Ranking nanobody variants against an aminoglycoside acetyltransferase

The target was aminoglycoside N(6')-acetyltransferase type 1 from Alphaproteobacteria: MSASERYTFREVTPADLPLLAEWQLRPHVRKWWDTAEPFTAQKLKDTRVKRWIVETTQRPFAYLQDYSVHGWEDHHFFSLPKGSRGIDQYIGEADMTGKGHGPAFIAQHLKALFEAGVPVVATDPHPDNTRAISAYKKAGFEVFGSSQATQWGLILPMKVSSSS

The starting binder was this nanobody (VHH): QVQLQESGGGLVQPGGSLRLSCAASGFTFSDGHMSWVRQAPGEGREWVSSINYDGTSTYYADSVKGRFTIARDNVKNTLYLLMDSLKSDDTAVYYCARNIRPPLADFSWGQGTQVTVSS

The predicted pose of the binder on its target:
């Protein structure tokens, strides 16, 4: 069974904002994600970030975004090769957690990014977020530095490079 | 509009203590993860400490561990930084900030509060 057929990634539109607001208030999401201000139509205009609703054939269940690491000059991934992207994600539906969906949809999206010519994909989970770290490792990410304090918080840098 | 107003800075001698406060408005404070960030003259901004939305998890930069304590009062919408055993290297303008993960929003910085540690 192909991982690329398991999930649909569709771009977030303003019609999705109520769903994102609901997910971001749920305890398992808000533990790691800032939920004090819901996404707005203005935030959807930021072209440095692509935002996706991740769906099975049955329902939407997760949010993933990928962004240009060079979109912020002081970003801790700014030194990665030109064209590199960061990712962040959460599973919004609690009953979909802990069932292997995280590694699977992450791997599916990585494949799409590498096929589009992205050289490196990076992610920066909180070092105590062991579920996310495990999911990223299963999708092929490796830690590439110590936990580091950044102006946005404590992060564990992880990356995966395109194979040649 | 998010507004963050820092206060409580001042001039102290090495070994002294200060308590910084940050009054927050314009967002649901009790849903926000918060940080303290500082900037010395001619330097970039340095992360100091973070606290999760309900105060159950706290994090500190190595340079301040054991000396600084972050806290929040979700009834008063106020973030605190208790600074003990101050050193000259702690001299900076201190800012409170929302800890926005991932880096999707531009931060709106307040004016900060000056902490000066000198003999």
């Amino acid at each position: 069974m192909s991982a690329s057929e398991r999930y649909t990634f569709r771009e977030v539109t303003p019609a999705d904002l109520p769903l994102l607001a609901e997910w971001q208030l749920r305890p398992h999401v808000r533990k790691w994600w800032d939920t004090a201000e819901p996404f707005t139509a203005q935030k959807l205009k930021d072209t440095r970030v692509k935002r996706w609703i991740v769906e099975t054939t049955q329902r939407p269940f997760a949010y993933l975004q990928d962004y240009s690491v060079h979109g912020w000059e002081d970003h801790h991934f700014f030194s990665l090769p030109k064209g590199s992207r960061g990712i962040d994600q959460y599973i919004g539906e609690a009953d979909m957690t802990g069932k292997g969906h995280g590694p699977a949809f992450i791997a599916q999206h990585l494949k799409a990014l590498f096929e589009a010519g992205v050289p490196v994909v990076a992610t920066d989970p909180h070092p105590d977020n062991t579920r996310a770290i495990s999911a990223y490792k299963k999708a092929g990410f490796e830690v590439f530095g110590s936990s580091q304090a950044t102006q946005w918080g404590l992060i564990l840098p992880m990356k995966v490079s395109s194979s040649s | 509009q998010v507004q963050l107003q820092e206060s409580g800075g001042g001039l102290v001698q090495p070994g002294g203590s200060l308590r910084l406060s940050c009054a927050a408005s314009g967002f649901t404070f009790s849903d926000g993860h918060m940080s303290w960030v500082r900037q010395a003259p001619g330097e970039g901004r340095e992360w100091v400490s973070s606290i999760n939305y309900d105060g159950t998890s706290t994090y500190y930069a190595d340079s301040v561990k054991g000396r600084f304590t972050i806290a929040r009062d979700n009834v008063k919408n106020t973030l605190y930084l208790l600074m003990d055993s101050l050193k000259s290297d702690d001299t900076a303008v201190y800012y409170c900030a929302r800890n926005i993960r991932p880096p999707l929003a531009d931060f709106s910085w307040g004016q900060g509060t000056q902490v000066t540690v000198s003999s």

The site on the target was made mostly of loops, with some helix and strand residues. It combined acidic side chains (D34, E37, D88, D124), aromatic ones (W33, Y67, W72, W152) and basic ones such as R30 and K43. Numbering runs sequentially along each chain and does not follow an antibody scheme. Every structure and outcome here was predicted by computer, and none was tested in the lab. Each variant was compared with the best design up to that point, called the parent sequence.

1. The first variant combined S30G in the binder's CDR1 with S50A in CDR2. The starting nanobody could not be placed reliably on the target, so neither serine had contacts to describe. The variant ranked about level with the parent sequence and was not kept. Its placement was just as uncertain, with no sign that removing the hydroxyl groups mattered.

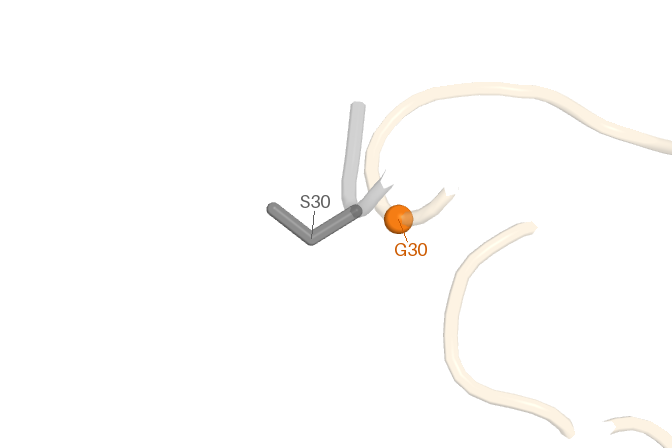
Binder substitution S30G, with the old side chain in gray and the new residue in orange; target residues are blue in close-ups, though none is near enough to be drawn here. Each close-up shows one of several predicted models, with close polar atoms joined by dashes; the description keeps to bonds found in a majority of the models.

2. G32Y put a large aromatic side chain into CDR1, replacing a glycine with no assignable partner. The calculation disfavored it, and the glycine stayed. There was still no dependable model of the complex, so contacts could not explain the drop.

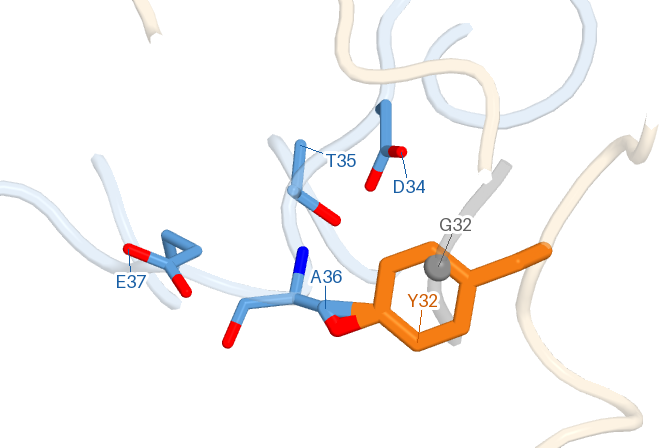
Binder substitution G32Y beside target D34, T35, A36 and E37.

3. In CDR3, P102M exchanged a rigid proline, whose contacts were unknown, for a flexible methionine. This scored about the same as the parent sequence and was set aside. The nanobody's position on the target remained unresolved.

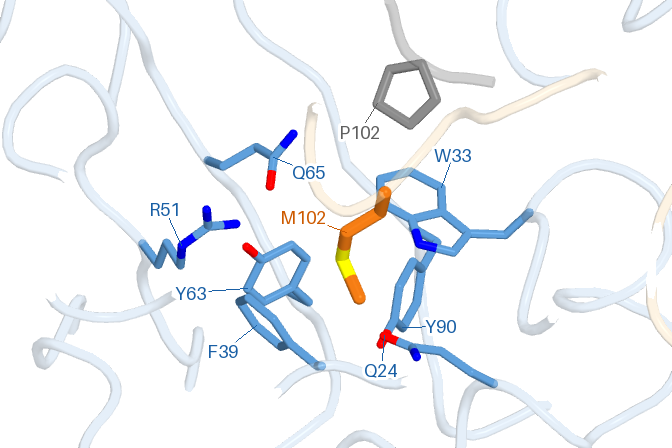
Binder substitution P102M near target W33, F39, R51 and Q65, with the old binder overlaid on the new pose.

4. H33W in CDR1 and R101F in CDR3 replaced polar side chains with large hydrophobic rings. Neither original residue had an established partner. The pair ranked lower and was dropped. Without a trustworthy complex, the loss could not be traced to either the added bulk or the missing charge.

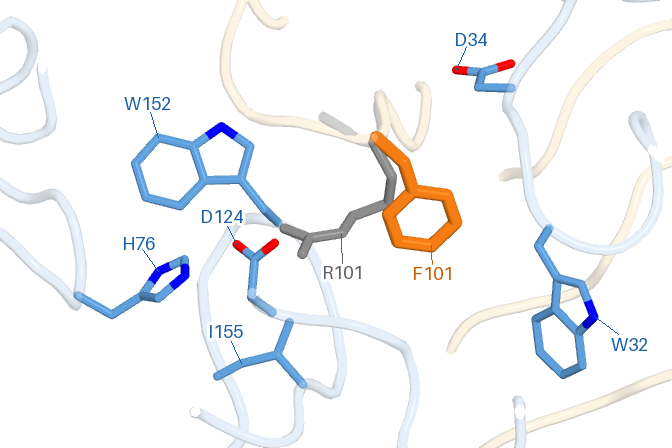
Binder substitution R101F with target W32, D34, H76, D124 and W152.

5. Y53W enlarged an aromatic residue in CDR2, while F107G removed one from CDR3. What the old rings touched was undetermined. The calculation had no real preference between this variant and the parent sequence, which was retained. No clear binding mode emerged.

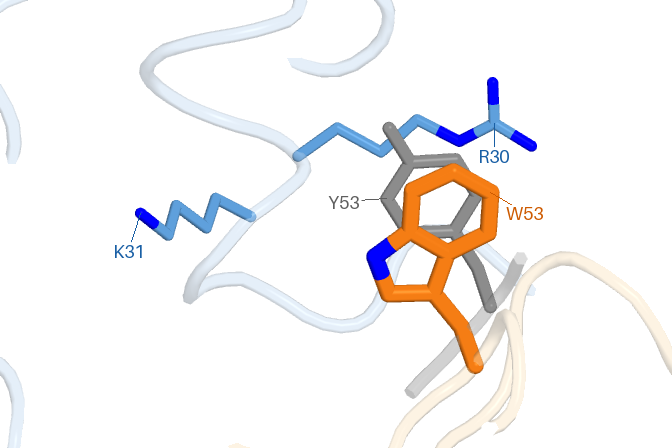
Binder substitution Y53W next to target R30 and K31.

6. Y53Q in CDR2 was paired with P102M in CDR3, again at positions without defined contacts. The ranking hardly moved, and neither substitution was carried forward. As with the methionine alone, the model could not settle where the nanobody sat.

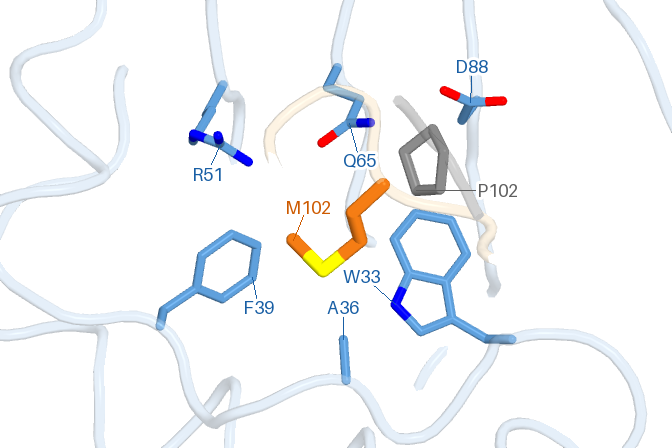
Binder substitution P102M among target W33, F39, R51, Q65 and D88.

7. T28V swapped a hydroxyl for a methyl group in CDR1, and Y59K put a positive charge in CDR2. No partners could be named for the threonine or the tyrosine. The variant scored on a par with the parent sequence and was discarded, its orientation too doubtful to interpret.

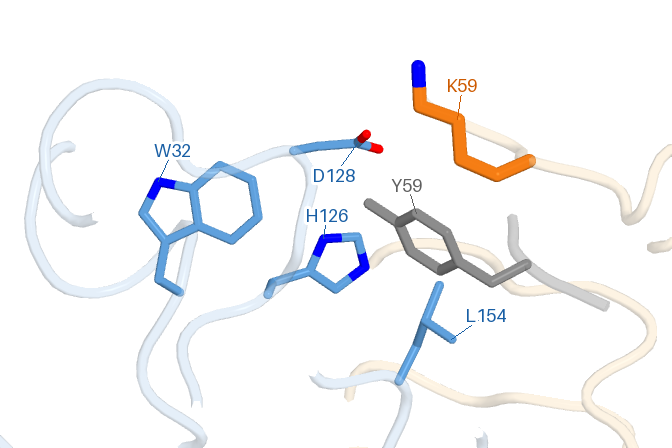
Binder substitution Y59K with target W32, H126, D128 and L154.

8. F107N replaced the CDR3 phenylalanine, its surroundings still unknown, with a small polar amide. It was neither favored nor disfavored, so the parent sequence stood. Like the earlier variant with glycine here, it gave no reliable interface to inspect.

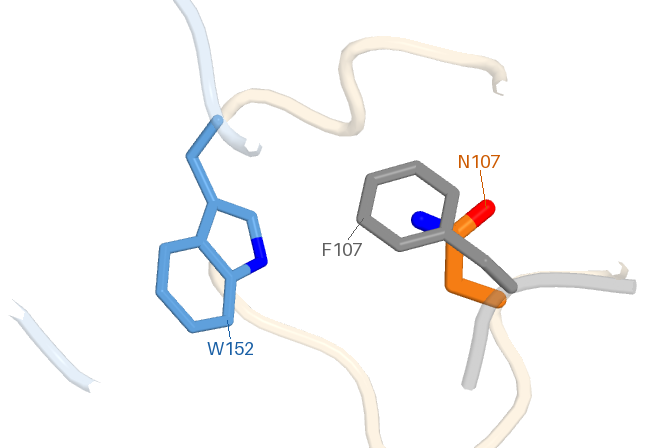
Binder substitution F107N beside target W152.

9. F27T in CDR1 came with N99L in CDR3, making one position more polar and the other more hydrophobic. Neither old residue had contacts that could be trusted. This variant ranked alongside the parent sequence and was not kept. The predicted complex stayed ambiguous.

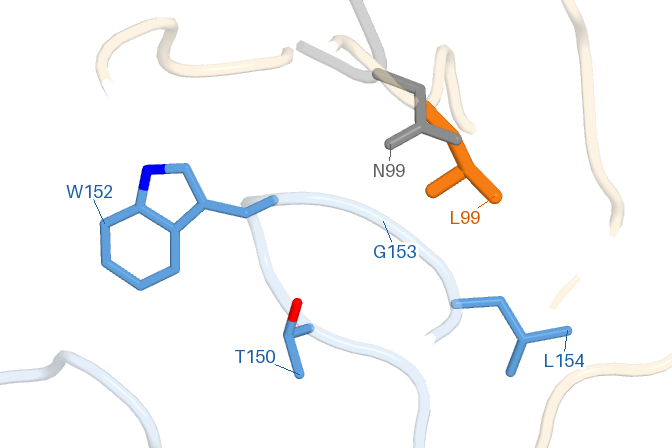
Binder substitution N99L near target T150, W152, G153 and L154.

10. I100G removed a branched hydrophobic side chain, with no known target partner, from CDR3. The variant scored far above the parent sequence and took its place. The nanobody now had a well-defined pose, although G100 itself only grazed target D34 and W152.

Such light contact was unlikely to account for the gain. Isoleucine restricts the backbone and takes up room, whereas glycine permits turns that other residues disfavor. The substitution probably let CDR3 adopt a shape that brought neighboring residues into the site.

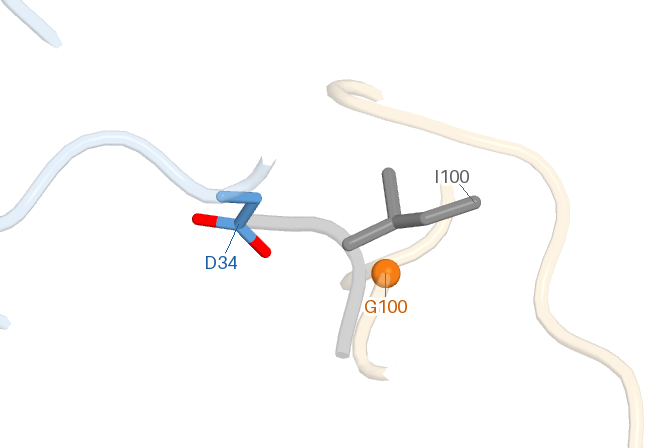
Binder substitution I100G next to target D34.

11. Y53W in CDR2 and R101G in CDR3 were made on the G100 background. Binder Y53 had rested against target R30. Binder R101 had formed salt bridges with target D34, D88 and D124 and packed against D34, D124 and W152. It had also hydrogen-bonded to the backbone of D124 and, through its own backbone, to D34. The variant ranked lower and was rejected.

W53 still lay against target R30, but G101 only brushed target D34, T35 and W152, and the pose shifted. Binder P102 left target W72 and W152 for W33 and D34, gaining a backbone hydrogen bond to target Q65. Binder H33 lost its hydrogen bond to the backbone of target W33. Taking a positive charge out of an acidic cluster was the likelier cause of the drop, though the substitutions were not tested separately.

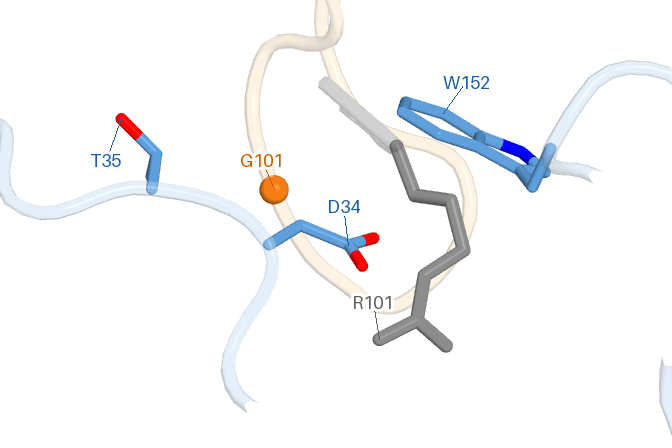
Binder substitution R101G with target D34, T35 and W152, the old binder superimposed on the new pose.

12. A105Q and F107W both enlarged CDR3 side chains. The alanine had packed against target T35, and the phenylalanine against target Q151 and W152. The calculation strongly disfavored the pair, and the parent sequence was kept. The nanobody could no longer be placed with confidence. Crowding was a plausible reason, but either substitution, or both, could have been responsible.

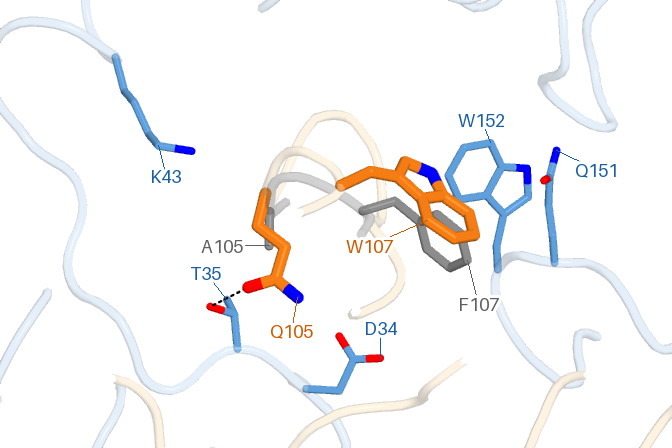
Binder substitutions A105Q and F107W with target D34, T35, K43, Q151 and W152.

13. D106E and F107P changed adjacent CDR3 residues. Binder D106 had made a salt bridge with target K43, while F107 had lain against target Q151 and W152. This variant ranked far higher, and both substitutions joined G100 in the parent sequence.

E106 lost the salt bridge and made only glancing contact with target W72, while P107 kept the packing on target W152. In CDR1, binder S30 lost its backbone hydrogen bond to target R30, and binder D31 lost its packing and backbone hydrogen bond with target A36. These changes did not explain the gain. Proline may have stiffened the loop in a suitable shape, but its effect could not be separated from that of the glutamate.

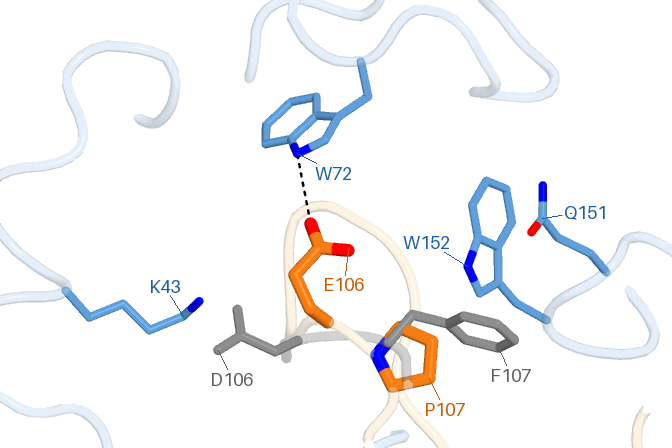
Binder substitutions D106E and F107P with target K43, W72, Q151 and W152.

14. Y53R added a positive charge to CDR2, and R101N removed one from CDR3. The tyrosine had contacted target R30, and the arginine had paired with target D34, D88 and D124 while packing on D34 and W152. The variant scored far below the parent sequence and was dropped. It had no dependable pose. A short, neutral asparagine probably could not satisfy the acidic cluster, and R53 may also have been repelled by target R30.

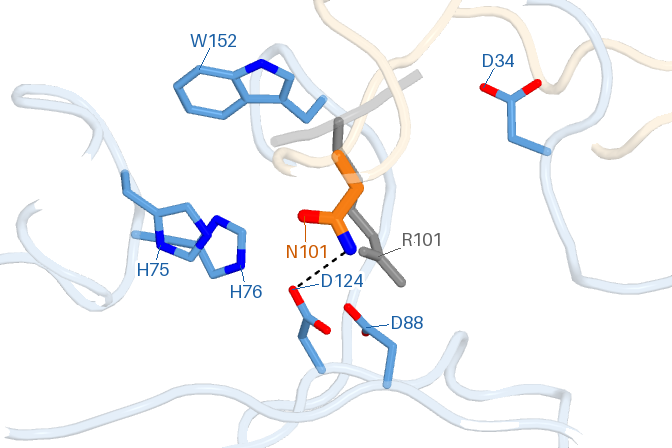
Binder substitution R101N with target D34, D88, D124 and W152.

15. G32Y was tried again in CDR1, now alongside G100, E106 and P107. The glycine had made no consistent contact with the target. The calculation favored the tyrosine, and it was carried forward. Y32 packed against target A36 and E37 and hydrogen-bonded to the E37 backbone, a fitting role for a flat ring with a polar tip.

The same substitution had ranked lower in variant 2. Presumably the tyrosine became useful only once the altered CDR3 held the nanobody steadily beside this target loop.

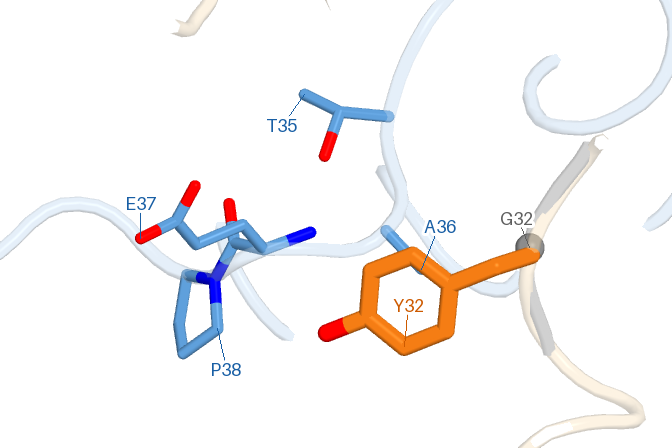
Binder substitution G32Y beside target T35, A36, E37 and P38.

16. Y32V in CDR1 and R101S in CDR3 shortened both side chains. The tyrosine had engaged target A36 and E37, and the arginine had held its salt bridges with target D34, D88 and D124 while resting on D34 and W152. The variant ranked far lower and was not kept.

V32 only skimmed target D34 and T35. S101 hydrogen-bonded to target D124 and packed on W152, but could form no salt bridges. Elsewhere, binder D31 regained its contacts with target A36, and binder P102 met target H75. Binder W47, L104 and A105 lost their packing on target Q151, D88 and T35, respectively. The new contacts apparently could not make up for the missing ring and charge, though each substitution's share was unknown.

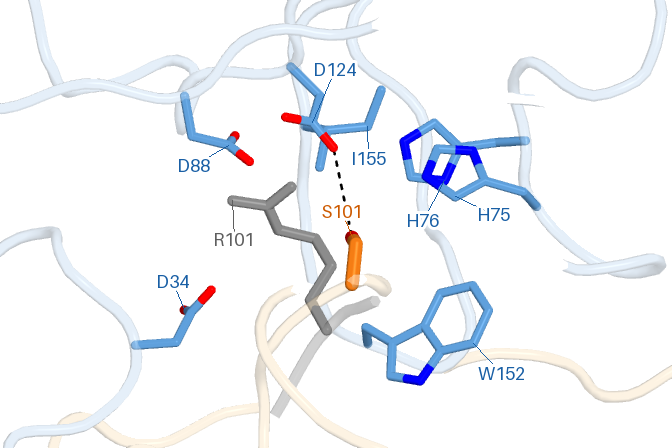
Binder substitution R101S with target D34, H75, D88, D124 and W152.

The best design was variant 15, which carried G32Y, I100G, D106E and F107P. It ranked far above the start and had a confidently predicted interface.

Its sequence was: QVQLQESGGGLVQPGGSLRLSCAASGFTFSDYHMSWVRQAPGEGREWVSSINYDGTSTYYADSVKGRFTIARDNVKNTLYLLMDSLKSDDTAVYYCARNGRPPLAEPSWGQGTQVTVSS

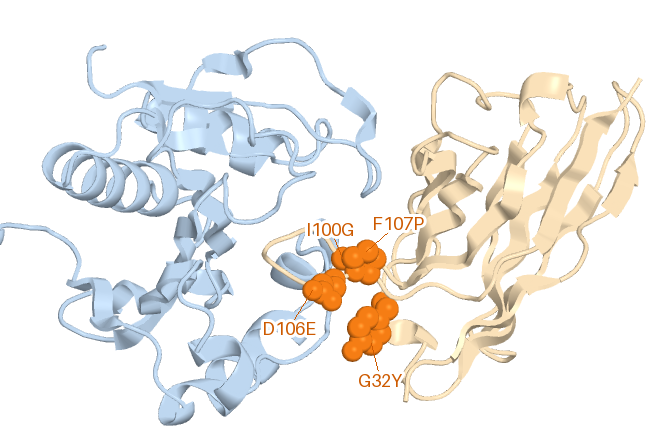
The whole final complex, with the target in pale blue, the binder in pale orange and the side chains that differ from the start as orange spheres.

For this target, the predictions favored a CDR3 that combined a well-placed positive charge with nonpolar packing. Binder R101 reached the acidic cluster of target D34, D88 and D124 and lay against W152. Binder P102 and P103 covered an aromatic surface formed by target Y67, W72 and W152, while binder L104 packed on target W33, D34 and D88, and the small A105 met target T35. Glycine at binder position 100 gave the clearest gain from a single substitution, probably through loop shape. E106 and P107 were favored as a pair.

Around that loop, the predictions favored tyrosine at binder position 32, against target A36 and E37, once the CDR3 changes were present. Binder D31 and R98 made salt bridges with target R30 and E37, respectively, and binder H33 hydrogen-bonded to the target backbone at R30 and W33. Aromatic residues extended the interface, with binder Y53 on target R30, Y59 on target H126 and L154, and framework W47 around target Q151 and L154. These supporting contacts were seen in the model but not tested individually.

The predictions argued against restoring isoleucine at binder position 100, enlarging positions 105 and 107 together, or replacing R101. Every variant without that arginine ranked lower, although each also carried a second substitution.